# Fitting a nanobody to a phenylalanine-bearing helix

A phenylalanine juts from a helix of our target, the Bacillales protein phenylacetic acid degradation b. Hydrophobic side chains lie to one side of its ring, and an acidic loop follows on the other. The binder is a nanobody, numbered sequentially along its chain rather than by an antibody scheme. All structures and binding effects here are inferred by computation, not observed in experiments.

Target sequence: MNTKKKSLCVYDVFTRIKRGDDLVHIGSVEAETEELAKVYASFTYDEEKWVEMLVVKRDQIYWIRKPEALLEKEEA

Starting nanobody: EVQLVESGGRLVRTGGSLRLSCAASGLTSKRYRLSWFRQAPGKEREVVADINIARGITWHADFVKGRFTISRDNAKNTVYLQMNSLKPEDTAVYYCARLYRWDKQIEIHWGQGTQVTVSS

At the start, the binder's framework covers target Glu35, Leu36, Lys38 and Val39. Of its three binding loops, CDR3 rests against target Val39, Tyr40 and Phe43, while CDR1 and CDR2 reach target Asp46. Each round edits the running best, initially this nanobody.

## The loops around target Phe43

Round 1. Would changing leucine 99 to isoleucine strengthen the binder's grip?

Result: No, the predicted grip weakens, and the starting design stays.

In CDR3, Leu99 nestles against target Val39, Tyr40 and Phe43. Isoleucine is equally large but branches closer to the backbone. The variant cannot be placed reliably on the target, so no contacts are available to explain the loss.

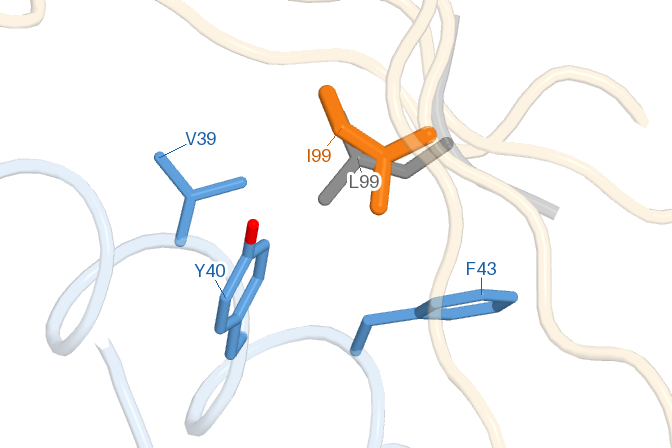
Leucine 99 to isoleucine, with the old side chain gray, the new one orange, and target Val39, Tyr40 and Phe43 blue. The close-ups each come from a single predicted structure, whose polar contacts are dashed; some don't hold up in repeat predictions, and the text doesn't count them.

Round 2. True or false: changing tyrosine 32 to arginine, arginine 33 to lysine and leucine 99 to valine alters binding very little.

Result: True, as modelled, and the edits are not kept.

In CDR1, position 32 loses a faint touch on target Phe43. Binder Lys33 still hydrogen-bonds to target Ser42 but lacks arginine's salt bridge to target Asp46. Binder Val99 keeps leucine's partners, and binder Asp50 gains a hydrogen bond to target Ser42. Gains and losses may cancel.

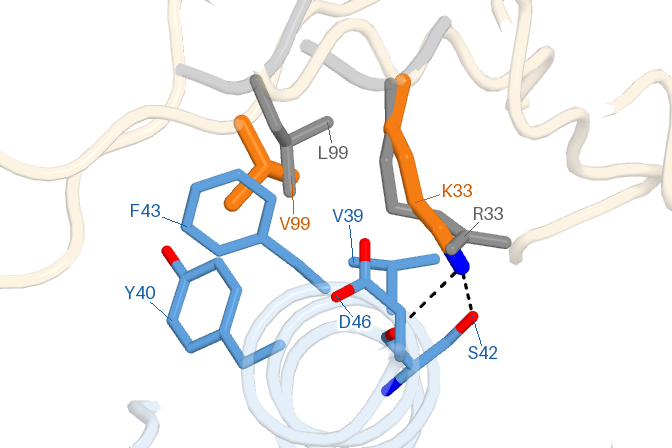
Arginine 33 to lysine and leucine 99 to valine, with target Val39, Tyr40, Ser42, Phe43 and Asp46.

Round 3. Could arginine 33 to phenylalanine, isoleucine 106 to proline and glutamate 107 to alanine weaken the interaction?

Result: Unlikely; they are predicted to strengthen it, and all three are carried forward.

Binder Phe33 lies against target Ser42, Phe43 and Asp46, giving up arginine's hydrogen bond and salt bridge. In CDR3, Pro106 retains contact with target Tyr40 and Phe43, Ala107 grazes that tyrosine, and Ile108 now meets target Leu36. Aromatic packing or a stiffer loop could help, but no single edit can claim the gain.

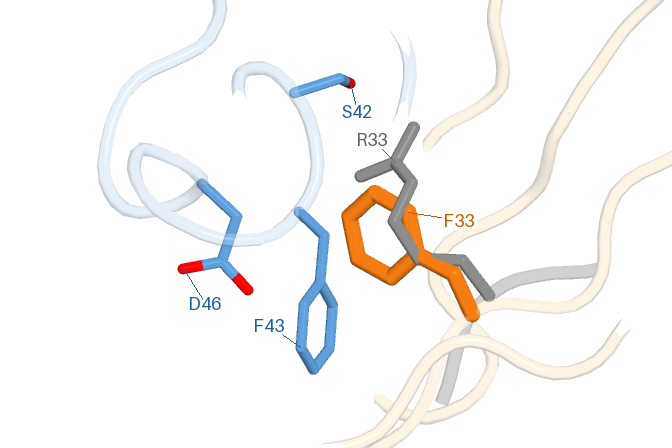
Arginine 33 to phenylalanine, with target Ser42, Phe43 and Asp46.

Round 4. Where does leucine 99 to isoleucine stand against this new running best?

Result: Ahead in predicted binding, so it is kept.

Binder Ile99 touches target Val39, Tyr40 and Phe43 just as leucine does, so its partners do not explain the gain. The same edit loses in round 1, which suggests that the intervening edits change which shape fits here.

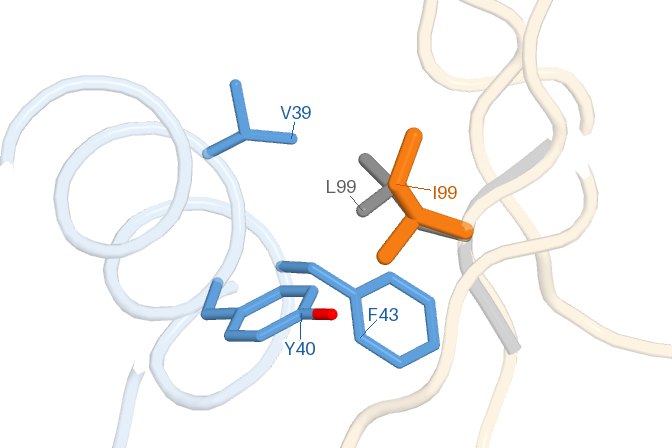
Leucine 99 to isoleucine, with target Val39, Tyr40 and Phe43.

Round 5. Is it true that arginine 101 to asparagine would leave binding unaffected?

Result: Yes, computed binding is essentially unchanged, and arginine stays.

Either CDR3 side chain leans on target Phe43, so that contact seems to need neither arginine's length nor its charge.

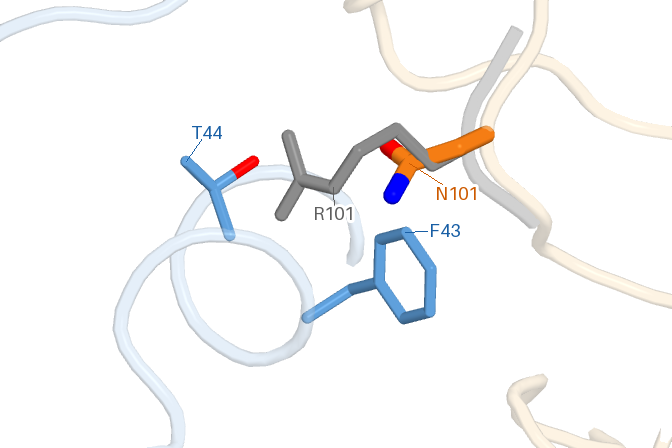
Arginine 101 to asparagine, with target Phe43 and Thr44.

## Target Glu30 and the helix face

Round 6. Would tryptophan 102 to glutamate and glutamine 105 to arginine strengthen the grip?

Result: Yes, modelled binding strengthens, and both edits join the running best.

In CDR3, position 102 makes no lasting target contact before or after. Its neighbour Arg105 forms a salt bridge to Glu30 on a target strand, where glutamine had no stable partner. Binder Arg31 also gains packing and a backbone hydrogen bond with target Phe43. The new charge pair is a plausible cause, though the edits are tested together.

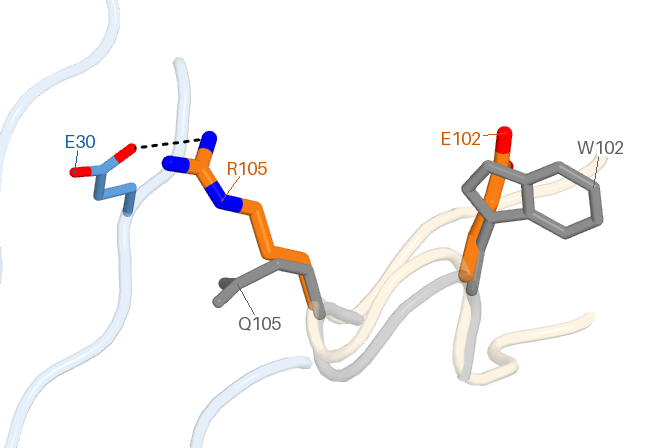
Glutamine 105 to arginine and tryptophan 102 to glutamate, with target Glu30.

Round 7. True or false: returning isoleucine 99 to leucine changes binding very little.

Result: False; predicted binding deteriorates, and isoleucine stays.

Leucine reaches the same hydrophobic target residues, but Asn52 in CDR2 loses its hydrogen bond to target Asp46. Branching at binder position 99 may affect how the surrounding interface settles.

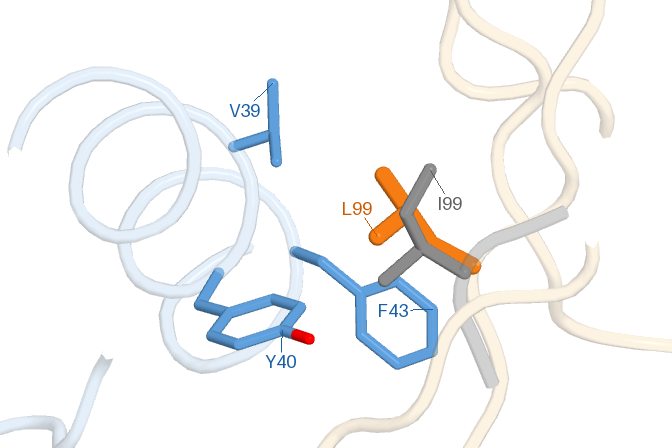
Isoleucine 99 to leucine, with target Val39, Tyr40 and Phe43.

Round 8. Could phenylalanine 33 to methionine weaken the interaction?

Result: Unlikely; it is expected to stay similar, and phenylalanine remains.

The flexible methionine keeps target Phe43 and trades target Ser42 and Asp46 for Val39. Binder Arg101 leaves target Phe43, while binder Arg55 gains a salt bridge to target Asp46, perhaps balancing the losses.

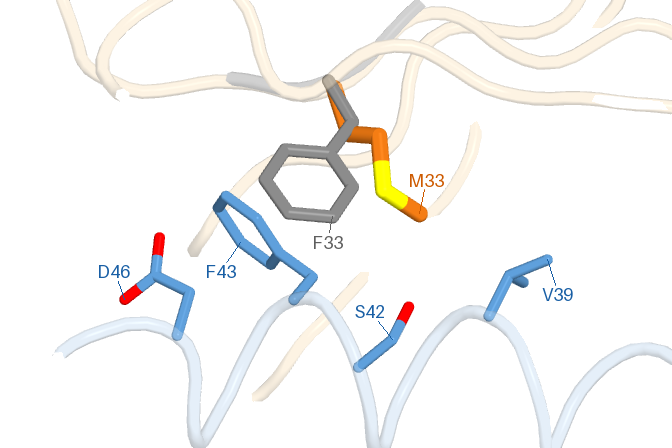
Phenylalanine 33 to methionine, with target Val39, Ser42, Phe43 and Asp46.

## The acidic loop and the CDR3 flank

Round 9. Where does a variant with arginine 31 to asparagine, phenylalanine 33 to tyrosine and alanine 107 to proline stand?

Result: Far behind the running best in predicted binding, so it is dropped.

Beforehand, binder Arg31 holds target Phe43 and forms a salt bridge with target Asp46, binder Phe33 touches both, and binder Ala107 brushes target Tyr40. The variant has no trustworthy bound model. Lost charge, an added hydroxyl or a constrained backbone could each be responsible.

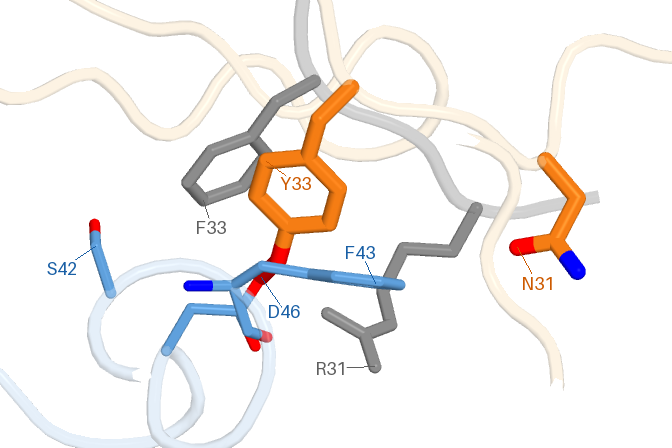
Phenylalanine 33 to tyrosine and arginine 31 to asparagine, with target Ser42, Phe43 and Asp46.

Round 10. Is it true that arginine 55 to tyrosine would leave binding unaffected?

Result: Yes, the prediction hardly moves, and arginine is retained.

In CDR2, Arg55 hydrogen-bonds to the backbone of target Asp46, whereas tyrosine only skims target Asp46 and Glu47. That bond appears dispensable, perhaps because water can replace it.

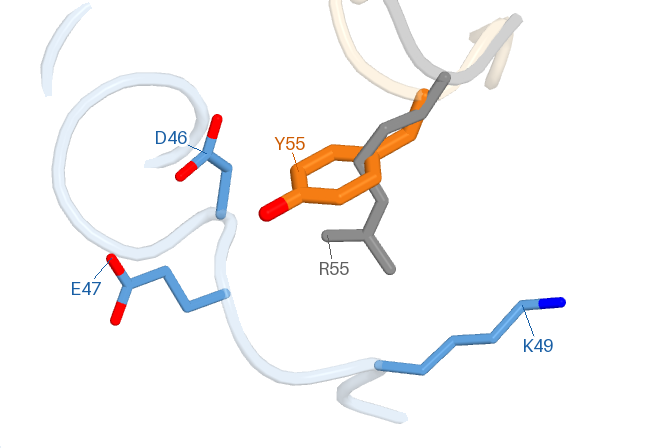
Arginine 55 to tyrosine, with target Asp46, Glu47 and Lys49.

Round 11. Would isoleucine 108 to proline tighten the binder's hold?

Result: No, the predicted hold is far weaker, and the edit is discarded.

In CDR3, Ile108 lightly touches target Leu36 and Tyr40; proline reaches only the latter. Over in CDR1, Arg31 loses its contacts with target Phe43 and Asp46. Proline restricts the backbone and removes its hydrogen-bond donor, so it may distort CDR3 enough to shift the binder.

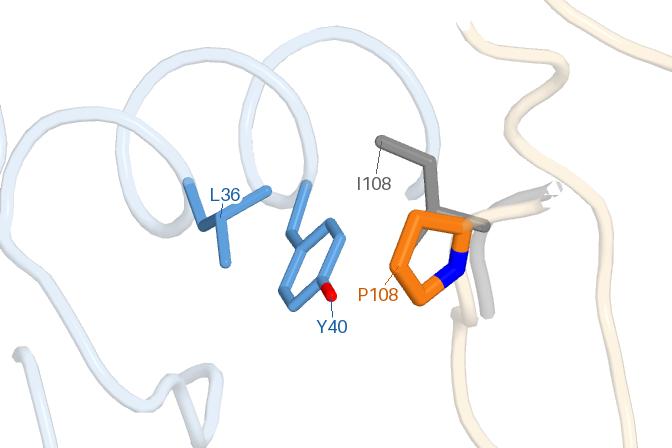
Isoleucine 108 to proline, with target Leu36 and Tyr40.

Round 12. True or false: isoleucine 57 to threonine makes little difference to binding.

Result: True, according to the model, and the running best stands.

Neither side chain at this CDR2 position engages the target consistently, which probably explains why a smaller, more polar residue is tolerated.

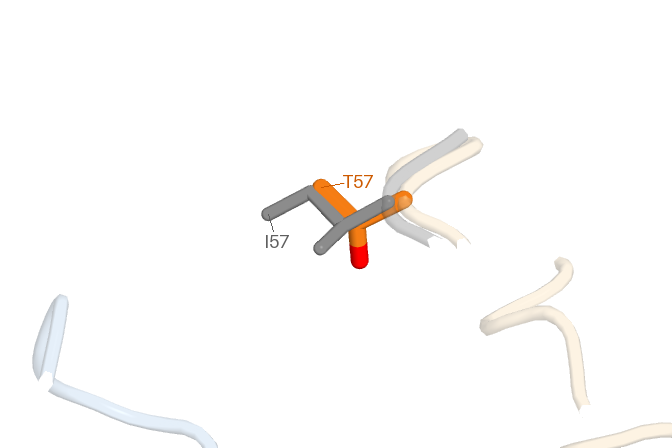
Isoleucine 57 to threonine, with no target residue near enough to draw.

Round 13. Could arginine 101 to tryptophan and alanine 107 to tyrosine weaken the interaction?

Result: Yes, they are predicted to weaken it, and neither is kept.

Binder Trp101 keeps target Phe43 and adds target Thr44, while binder Tyr107, like alanine, merely grazes target Tyr40. These contacts do not explain the loss, though two bulky rings may be hard for CDR3 to accommodate.

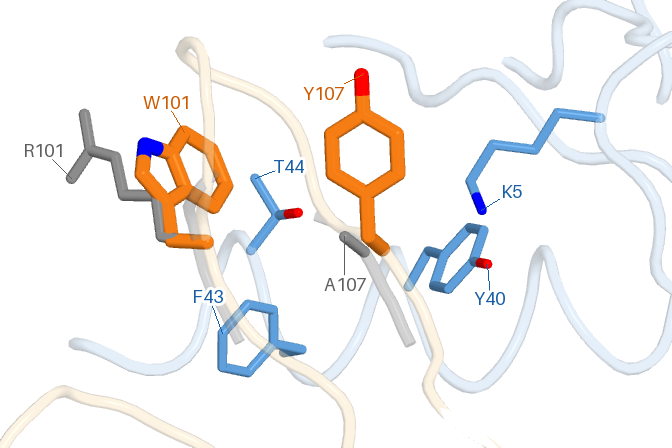
Arginine 101 to tryptophan and alanine 107 to tyrosine, with target Lys5, Tyr40, Phe43 and Thr44.

Round 14. Where do arginine 55 to asparagine and isoleucine 99 to leucine leave the binder?

Result: Behind the running best in computed binding, so both are set aside.

The shorter binder Asn55 loses the bond to target Asp46, although binder Ile57 picks up target Lys49. Binder Leu99 keeps the usual hydrophobic partners. Leucine alone is a setback in round 7, so it could account for this one too.

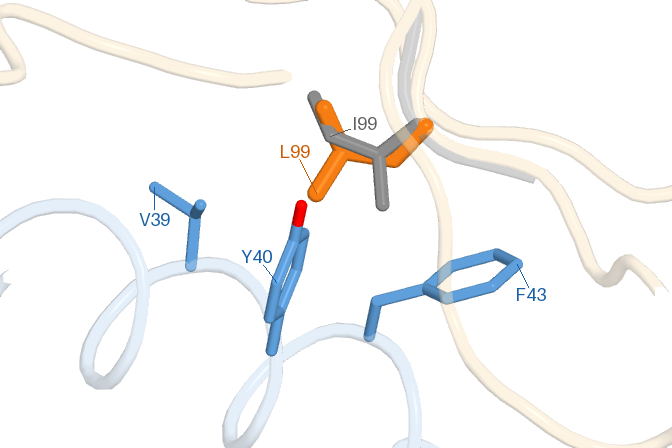
Isoleucine 99 to leucine, with target Val39, Tyr40 and Phe43.

## CDR1 opposite target Ser42 and Asp46

Round 15. Is it true that phenylalanine 33 to histidine would leave binding unaffected?

Result: No, predicted binding rises, and histidine enters the running best.

Binder His33 preserves the ring packing against target Ser42, Phe43 and Asp46, and adds a hydrogen bond to that aspartate. In CDR2, Arg55, Ile57 and Trp59 gain contacts with target Glu47, Lys49 and Lys38, respectively. A compact polar ring seems well suited to the place where the hydrophobic helix face meets the acidic loop.

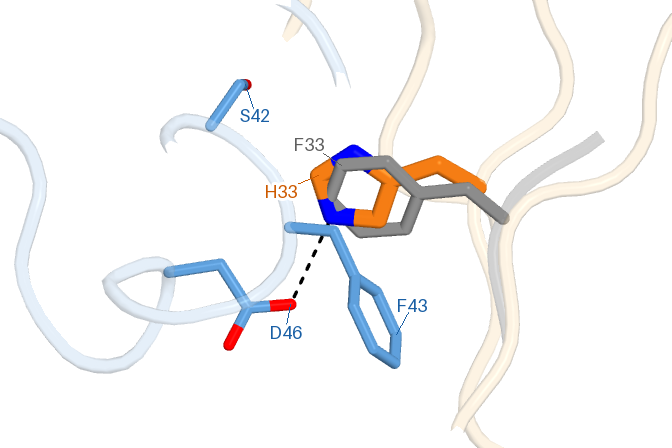
Phenylalanine 33 to histidine, with target Ser42, Phe43 and Asp46.

Round 16. Would histidine 33 to phenylalanine and arginine 105 to proline strengthen the grip?

Result: No, the modelled grip weakens greatly, and neither edit is adopted.

Binder position 33 loses its hydrogen bond to target Asp46, and position 105 its salt bridge to target Glu30. CDR2 also sheds contacts with target Lys38, Val39 and Lys49. Round 15 suggests that removing histidine explains part of the drop; lost charge or proline's rigidity may add the rest.

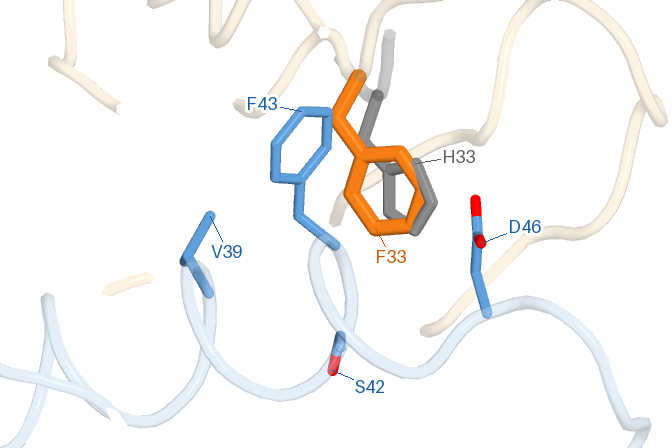
Histidine 33 to phenylalanine, with target Val39, Ser42, Phe43 and Asp46.

## The whole interface

The best design comes from round 15 and is predicted to bind far better than the start. Its net edits are arginine 33 to histidine, leucine 99 to isoleucine, tryptophan 102 to glutamate, glutamine 105 to arginine, isoleucine 106 to proline and glutamate 107 to alanine.

Final nanobody: EVQLVESGGRLVRTGGSLRLSCAASGLTSKRYHLSWFRQAPGKEREVVADINIARGITWHADFVKGRFTISRDNAKNTVYLQMNSLKPEDTAVYYCARIYREDKRPAIHWGQGTQVTVSS

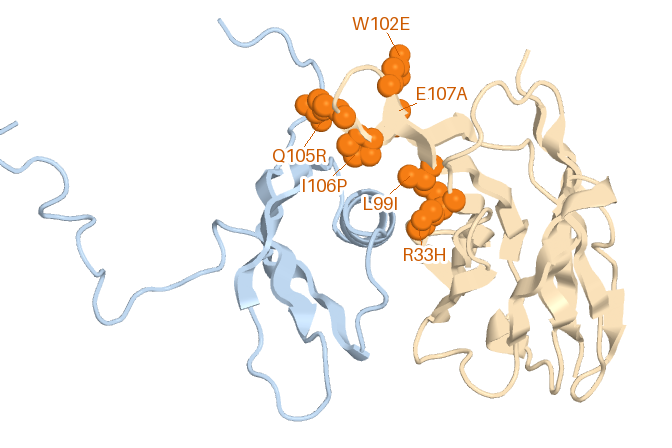
The final complex, with the target pale blue, the binder pale orange, and side chains that differ from the start as orange spheres.

The predictions favor hydrophobic cover for the target helix. Binder Phe37, Val47, Trp59 and Trp110, all left unedited, cover the stretch from target Glu35 to Ser42, while binder Ile99 and Pro106 meet target Tyr40 and Phe43. Isoleucine is preferred to leucine at binder position 99, but only in the backgrounds tested after round 3.

Around that core, they favor polar partners for the target's acids: binder His33, supported by Arg31 and Asn52, at target Asp46, and binder Arg105 at target Glu30. Histidine's benefit is seen on its own, whereas Arg105 and Pro106 arrive with other edits. Binder positions 55, 57 and 101 look more forgiving, accepting tyrosine, threonine and asparagine, respectively.

The predictions argue against proline at binder position 108 and, less certainly because other edits accompany them, against proline at 105 or 107 and paired bulky rings at 101 and 107.